The surface this antibody Fv covered in the models was a largely helical patch, bordered by loops and a short strand, on an FHA domain-containing protein from Corallococcus. It mixed exposed proline and aromatic rings with both acidic and basic side chains. All the structures and outcomes below are computed predictions that have not been checked by experiment.

Target sequence: MESRSSSVHTGSLPRESVRDVLQSLRPGVKACFEKAAARYPGPQKVTVAFTLQGQGTSGFIEDEEIIDSSIPDPWFQACFVEVLHSATFSAPSGGTVRITYPFVYQPNPDAGT

Starting Fv: VH: QVQLQQSGPRLVRPSQTLSLTCAISGDSITSPGRFWSWIRQSPSRGLEWLGRTSLSRKRYDDYAVSVKSRITVNPDTSRNQFTLQLNSVTPEDTALYYCARTTFQSSKGLHFFDYWGQGTLVTVSS VL: QSALTQPASVSGSPGQSITISCTGTSSDFGKNVRVSWYQQHPDKAPKVLLYENTKRPSGVSSRFSGSKSGNTASLTISGLQAEDQADYHCSSFSYKLGSVFGGGTKLTVL

Predicted complex (target, then binder):
């Protein structure tokens, strides 16, 4: 997981809290990958970037972007983005934070035919 | 200008297959970032999405759980249209049927129905 | 039961502002709902008013505005006019359910 401050994104948030929220999305992310598994067999990877912006004590995703995806289909990318929006983070302090995070999918060994 | 023009019969008998066609002008059924949907409306259920098809890289179909055992949405690239097939209909399938387009941009993840057909009232009755 | 809940009806007088709510279940939308809004006049197809909670497509009057707070999105119509009398629907995407519509809200202009 990468997060970076810059002159545009001046906020901060503990890396552990961000990672915990993203890891809690694994069931939903897995569901999106499984819907694609018949068409795209084998390991898959999707790298997302997004901005966390505070509203009260909570942080919400804005400006989400799929930077790289081994599955290019628009319906898959839509599924993935909607899973991201189900997450709620703690509000960053001092402004906004830009996060980049890779999700990796490994299919079950005996599911590959 | 994008337009969706519907056609098909307005009366279907129980146990038969409901078939409707949606012809597309001003866009292509193969355009990237497009989903082509069927939606129906009844007084008891309101608006109800039934299913969609996409032809970007590989055909993908997605159907509502309530109808997925009976529904097929078929694209036809040569005629630039898509059809609804709903098998084994009952009077509960009586509704106003719409086709609609959804546009998705990968950087935004947006899902909304920006163009709709004119609607076809289908009555399922003996 | 829909995963998006709207009031069945609302009313207002010309010139007033009214607000229509759309609340998503936390099991399907977490704490953050993202909706599109549609206006439907009698015997006509729905027409999109807003998407992504707040954005207006080209050609939609600025009298229509949107907001959200957690799982509740709101459509506000300011300067109410007789032609605003219509049904209003919210919709969202759920990766579990596909596309979902609220039950609809009938707006009466008094």

Binder residues are marked HC (heavy chain) or LC (light chain), and unmarked residues belong to the target. Numbering runs sequentially along each chain, with no antibody scheme.

Round 1 tried HC Lys58Arg, and predicted affinity decreased relative to the start. In CDR-H2, the lysine had rested against target Arg39 and Tyr40 and hydrogen-bonded to the Arg39 backbone. The variant could not be placed reliably, so its contacts were unknown. A bulkier cation may have been awkward between HC Arg57 and target Arg39.

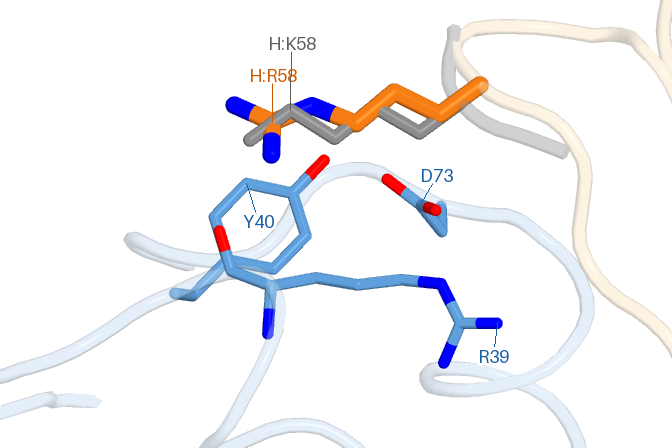
HC Lys58Arg on the earlier pose, with the old side chain gray, the new one orange, and target Arg39, Tyr40 and Asp73 blue. Here and below, any dashes link polar atoms that lie close in one sampled model; the discussion ignores those that don't recur across predictions.

HC Pro32Ser + HC Lys108Arg, in round 2, was expected to hurt. The CDR-H1 proline had made no lasting contact, and the CDR-H3 lysine had only grazed target Asp63, Glu64 and Val81. No dependable complex emerged. Losing proline can loosen a loop, but the two effects could not be separated.

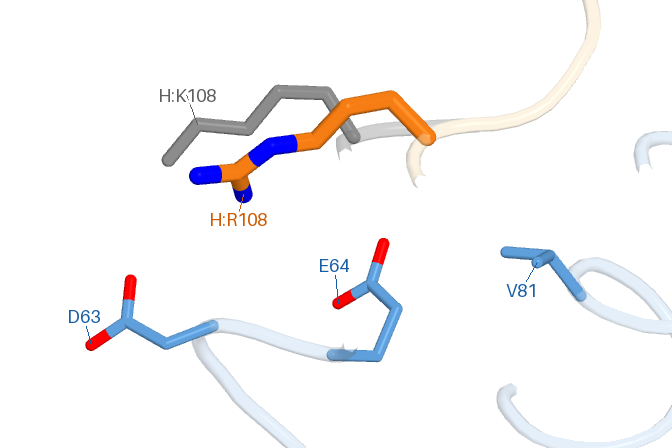
HC Lys108Arg beside target Asp63, Glu64 and Val81.

With HC Gly33Asn in round 3, predicted affinity increased, making this the best design so far. Both residues merely brushed target Pro74, so direct contact did not explain the gain. Elsewhere, the HC Lys58 backbone gained a hydrogen bond to Asp73 and HC Ser106 settled against Pro74, while HC Phe104 left Gln77 and Ala78. Replacing a flexible glycine in CDR-H1 may have adjusted how the neighboring loops sat.

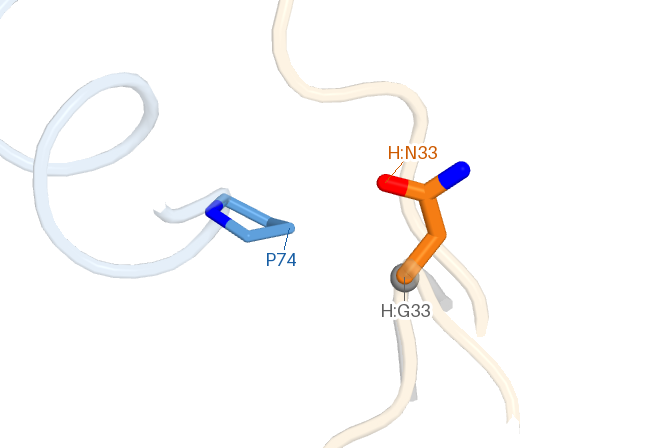
HC Gly33Asn next to target Pro74.

Round 4 added HC Tyr60Gln to that design and was expected to hurt badly. The CDR-H2 tyrosine had lain against target Trp75, and with glutamine the model found no convincing binding mode. A flexible polar amide was probably a poor substitute for a broad ring against tryptophan.

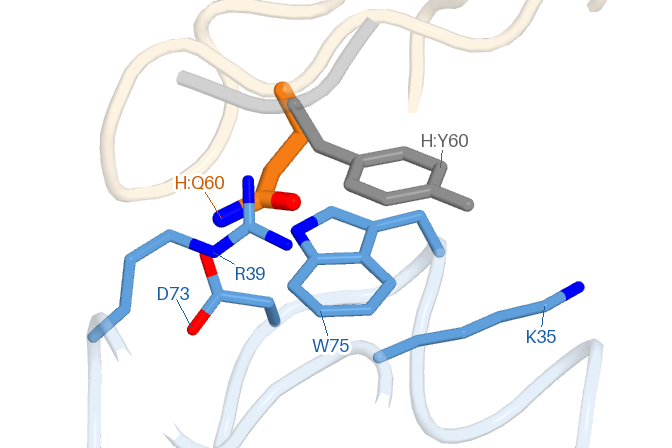
HC Tyr60Gln on the earlier pose, with target Lys35, Arg39, Asp73 and Trp75.

HC Phe35Arg + LC Phe29Leu followed in round 5, and predicted affinity fell sharply. HC Phe35 in CDR-H1 had also leaned on target Trp75, whereas LC Phe29 in CDR-L1 had scarcely reached His85. The variant's placement was uncertain. Putting a charge into an aromatic contact seemed the likelier cause, though neither mutation was tested alone.

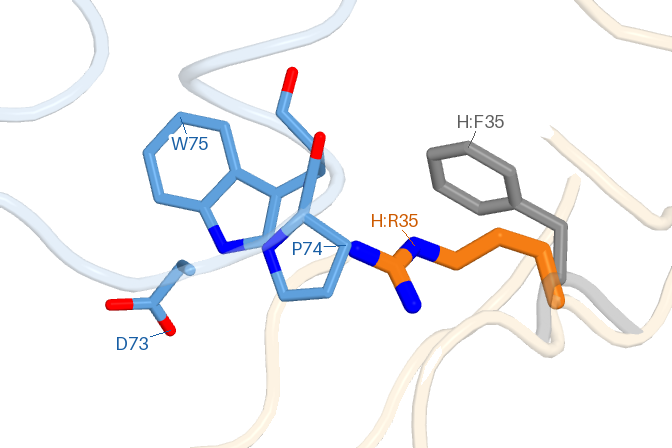
HC Phe35Arg on the earlier pose, with target Asp73, Pro74 and Trp75.

In round 6, HC Arg57Ile + HC Lys58Arg was expected to help greatly, and both mutations were carried forward. HC Arg57 had contacted target Pro72 and Asp73; isoleucine lay against Pro72 and Pro74, a natural match for nonpolar rings. HC Arg58 gave up the lysine's hydrogen bonds and Tyr40 contact but formed a salt bridge with Asp73, while staying against the like-charged Arg39. Farther off, HC Lys108 reached Glu65 and LC Asn32 engaged His85, while some contacts disappeared, including the HC Arg59 backbone bond to Arg39.

HC Lys58Arg alone had been unfavorable in round 1, so removing the adjacent positive charge may have made it acceptable. However, isoleucine was never tested alone and HC Asn33 was now present, so the credit stayed with the pair.

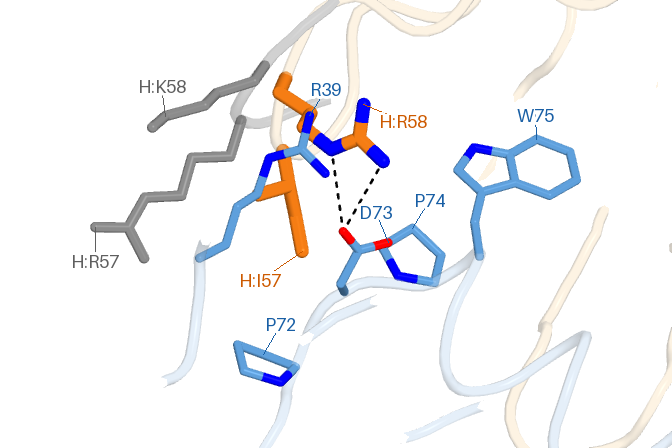
HC Arg57Ile + HC Lys58Arg in the new pose, with target Arg39, Pro72, Asp73, Pro74 and Trp75.

Round 7 combined HC Ser107Leu + LC Asn32Ser, for a large decrease in predicted affinity. HC Ser107 had shared a backbone hydrogen bond with target Ile66, whereas leucine contacted Val81. LC Asn32 had bonded to the backbone of Ile61, His85 and Ala87, but serine held no steady contact, perhaps being too short to bridge them. The binder also shifted and lost the salt bridge to Asp73. Either mutation could have contributed.

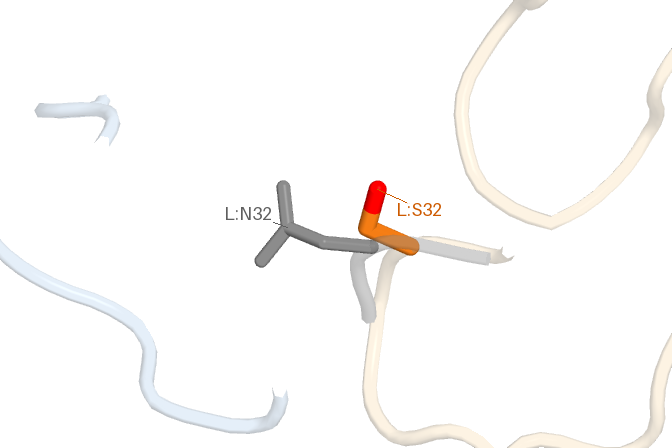
LC Asn32Ser in the new pose, with no target residue near enough to draw.

HC Tyr60Phe + LC Ser94Arg, the pair in round 8, was expected to hurt considerably. HC Tyr60 had contacted target Trp75, and LC Ser94 in CDR-L3 had hydrogen-bonded to Glu82. There was no trustworthy new pose to examine. Phenylalanine kept the ring, so the missing hydroxyl, crowding by arginine, or both may have been responsible.

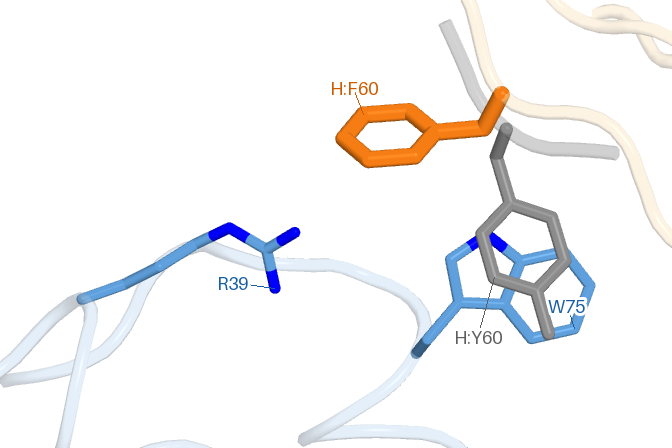
HC Tyr60Phe on the earlier pose, with target Arg39 and Trp75.

For HC Lys108Arg + LC Tyr95Trp in round 9, predicted affinity decreased. The lysine's contact with target Glu65 gave way to glancing arginine contacts around Asp63, Glu64 and Glu82. In CDR-L3, the tyrosine had nestled against Trp75, Ala78, Cys79 and Glu82, with its backbone bonded to Glu82. Tryptophan instead met Gly28, Ala31, Glu82 and Val83 without that bond, and LC Asn32 let go of His85. The larger ring may have reseated the light chain, although its effect was not isolated.

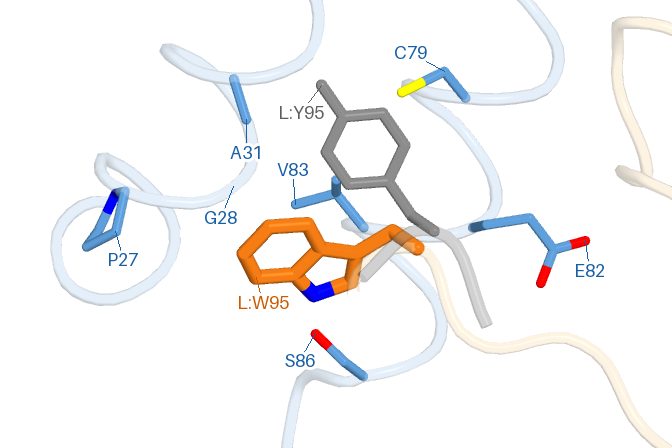
LC Tyr95Trp in the new pose, among target residues including Gly28, Ala31, Cys79, Glu82 and Val83.

Round 10 tested LC Tyr95Phe alone, and predicted affinity dropped steeply. Phenylalanine lost the tyrosine's contacts and only skimmed target Lys35 and Cys79. The binder moved, with HC Arg58 trading its Asp73 salt bridge for a bond to the Arg39 backbone. The hydroxyl apparently helped position the ring, but the contacts did not show how, since the tyrosine's hydrogen bond had come from its backbone.

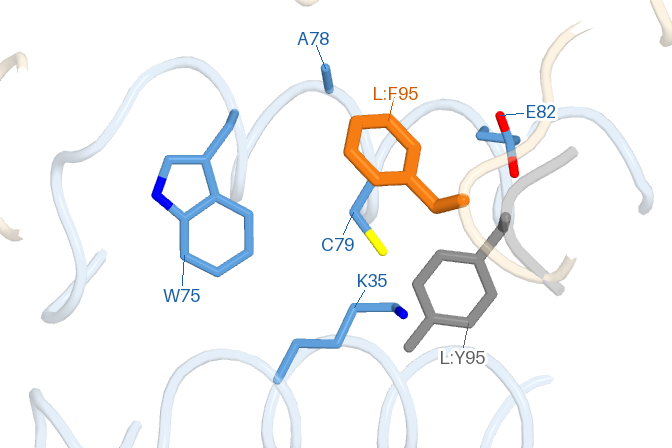
LC Tyr95Phe in the new pose, with target Lys35, Trp75, Ala78, Cys79 and Glu82.

HC Tyr60Arg was the mutation in round 11, and it was expected to hurt. Arginine still lay against target Trp75, though HC Ile57 lost touch with Pro72. Its flat guanidinium group may have partly imitated a ring, which would fit a milder penalty than glutamine's.

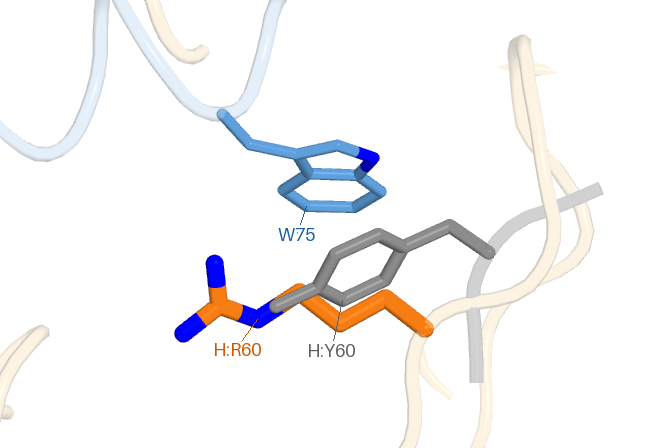
HC Tyr60Arg beside target Trp75.

In round 12, HC Ser106Asn + HC Lys108Arg greatly decreased predicted affinity. The CDR-H3 serine had fitted against target Pro74, Gln77 and Ala78 while bonding to the Pro74 backbone, and the lysine had contacted Glu65. The model could not settle on a pose. Asparagine may have been too large for that spot, but HC Lys108Arg had also appeared in two other unfavorable pairs.

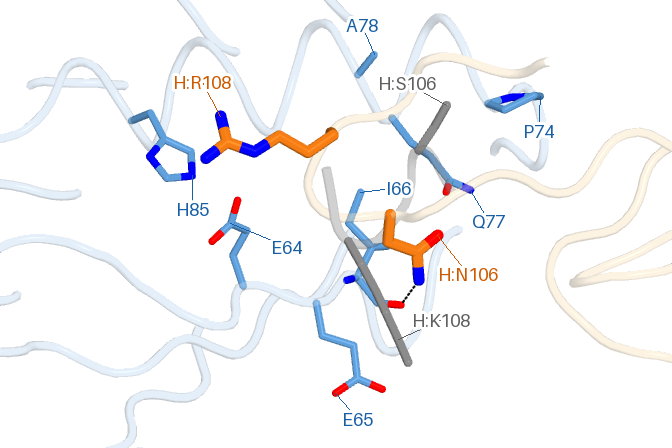
HC Ser106Asn + HC Lys108Arg, with target residues including Glu65, Pro74, Gln77 and Ala78.

Round 13 brought HC Phe104Leu, which was expected to hurt severely. This CDR-H3 phenylalanine made only marginal contact with target Pro74 in the best design so far, yet the leucine variant had no reliable placement. So light a contact did not explain the result; the ring may have supported the loop's shape.

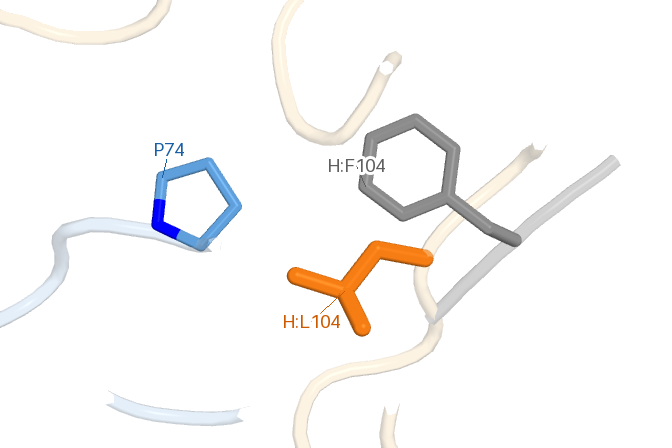
HC Phe104Leu near target Pro74.

With HC Ile57Pro + HC Ser107Asp in round 14, predicted affinity decreased markedly. The isoleucine had covered target Pro72 and Pro74, and the serine had paired backbone to backbone with Ile66. The new complex was too uncertain to interpret. Proline could have distorted CDR-H2, and aspartate could have been repelled by the acidic stretch around Glu65.

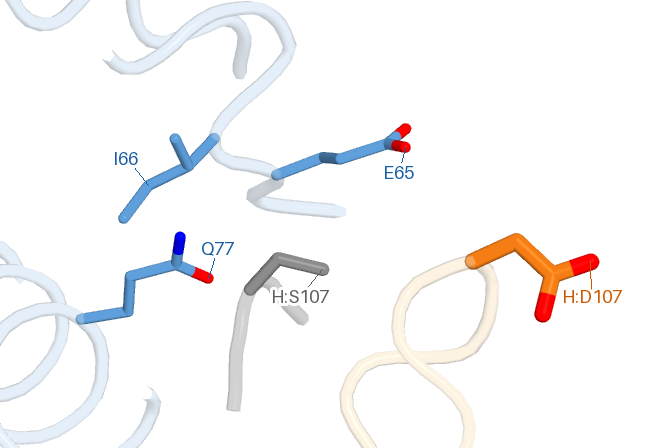
HC Ser107Asp on the earlier pose, with target Glu65, Ile66 and Gln77.

LC Lys31Asp, in round 15, was expected to help and became part of the best design so far. The CDR-L1 lysine had shared a backbone hydrogen bond with target His85, whereas aspartate bonded to Ser58. As the pose shifted, HC Ser56 regained Pro74, and HC Arg58 reached Tyr40 and bonded through its backbone to Asp73. The CDR-H3 contacts with Glu65 and Ile66 were lost, as was the LC Asn32 bond to His85. A short hydrogen-bond acceptor plausibly suited Ser58, though the wider rearrangement may have mattered as much.

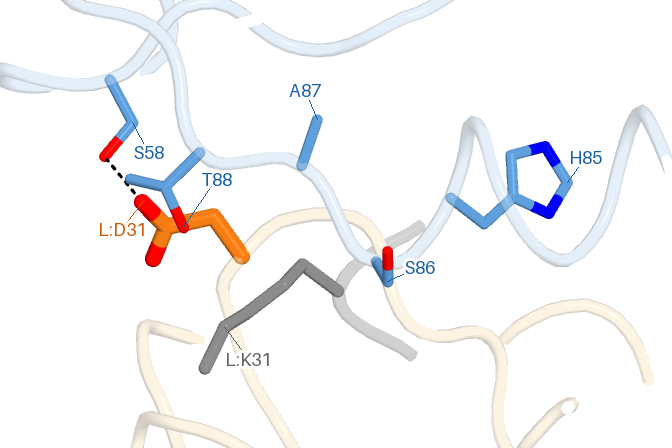
LC Lys31Asp with target Ser58, His85, Ser86, Ala87 and Thr88.

Round 16 introduced HC Ser56Trp, and predicted affinity fell a long way. Serine had sat against target Pro74, while tryptophan met Ile66 and Gln77 in a different binding pose. There was probably no room for an indole in the earlier arrangement.

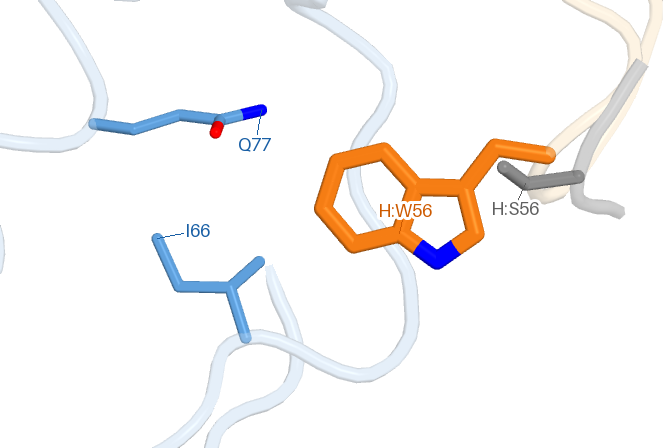
HC Ser56Trp in the new pose, with target Ile66 and Gln77.

In round 17, LC Asn32Gly was expected to hurt a great deal. Asparagine had hydrogen-bonded to the backbone of target Gly59, Ile61 and Ala87 and rested against Ile61 and His85. The glycine variant yielded no credible pose. Removing the amide and loosening the loop probably cost an anchor, consistent with the serine-containing pair in round 7.

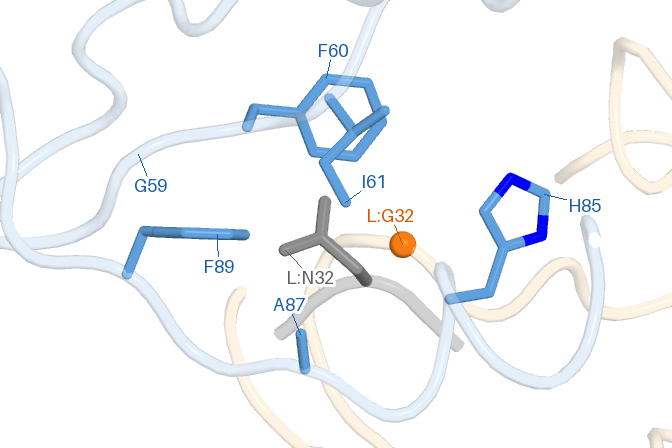
LC Asn32Gly on the earlier pose, with target Gly59, Phe60, Ile61, His85, Ala87 and Phe89.

The best design overall was the round 15 variant, carrying HC Gly33Asn + HC Arg57Ile + HC Lys58Arg + LC Lys31Asp. Its predicted affinity was far above that of the start, and its interface was modelled with confidence.

Final Fv: VH: QVQLQQSGPRLVRPSQTLSLTCAISGDSITSPNRFWSWIRQSPSRGLEWLGRTSLSIRRYDDYAVSVKSRITVNPDTSRNQFTLQLNSVTPEDTALYYCARTTFQSSKGLHFFDYWGQGTLVTVSS VL: QSALTQPASVSGSPGQSITISCTGTSSDFGDNVRVSWYQQHPDKAPKVLLYENTKRPSGVSSRFSGSKSGNTASLTISGLQAEDQADYHCSSFSYKLGSVFGGGTKLTVL

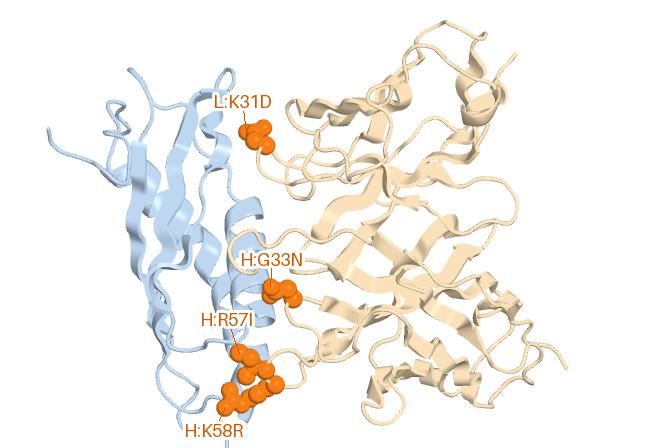
The whole final complex, with the target pale blue, the binder pale orange, and side chains that differ from the start as orange spheres.

Taken together, the predictions favored a binder that surrounded the target's Pro72 to Trp75 stretch with nonpolar and aromatic side chains. That meant rings at HC 35, HC 60 and HC 104 around Trp75, and isoleucine at HC 57 on the prolines, paired with arginine at HC 58 beside Arg39, Tyr40 and Asp73. Close to Pro74, they favored asparagine over glycine at HC 33 and a small serine at HC 56, and probably at HC 106. In the final model, target Lys35 also took a hydrogen bond from HC Tyr60 and a salt bridge from HC Asp62.

On the light chain, the predictions favored aspartate at LC 31 facing Ser58, an asparagine amide at LC 32 to bond with exposed target backbone, and tyrosine at LC 95, which ended up against Gly28 and Val83. LC Arg34 supplied a salt bridge to Glu64 but was never varied. The changes to avoid, by these predictions, were removing the rings around Trp75, adding bulk at HC 56, shortening LC Asn32, and treating phenylalanine as a safe replacement for LC Tyr95.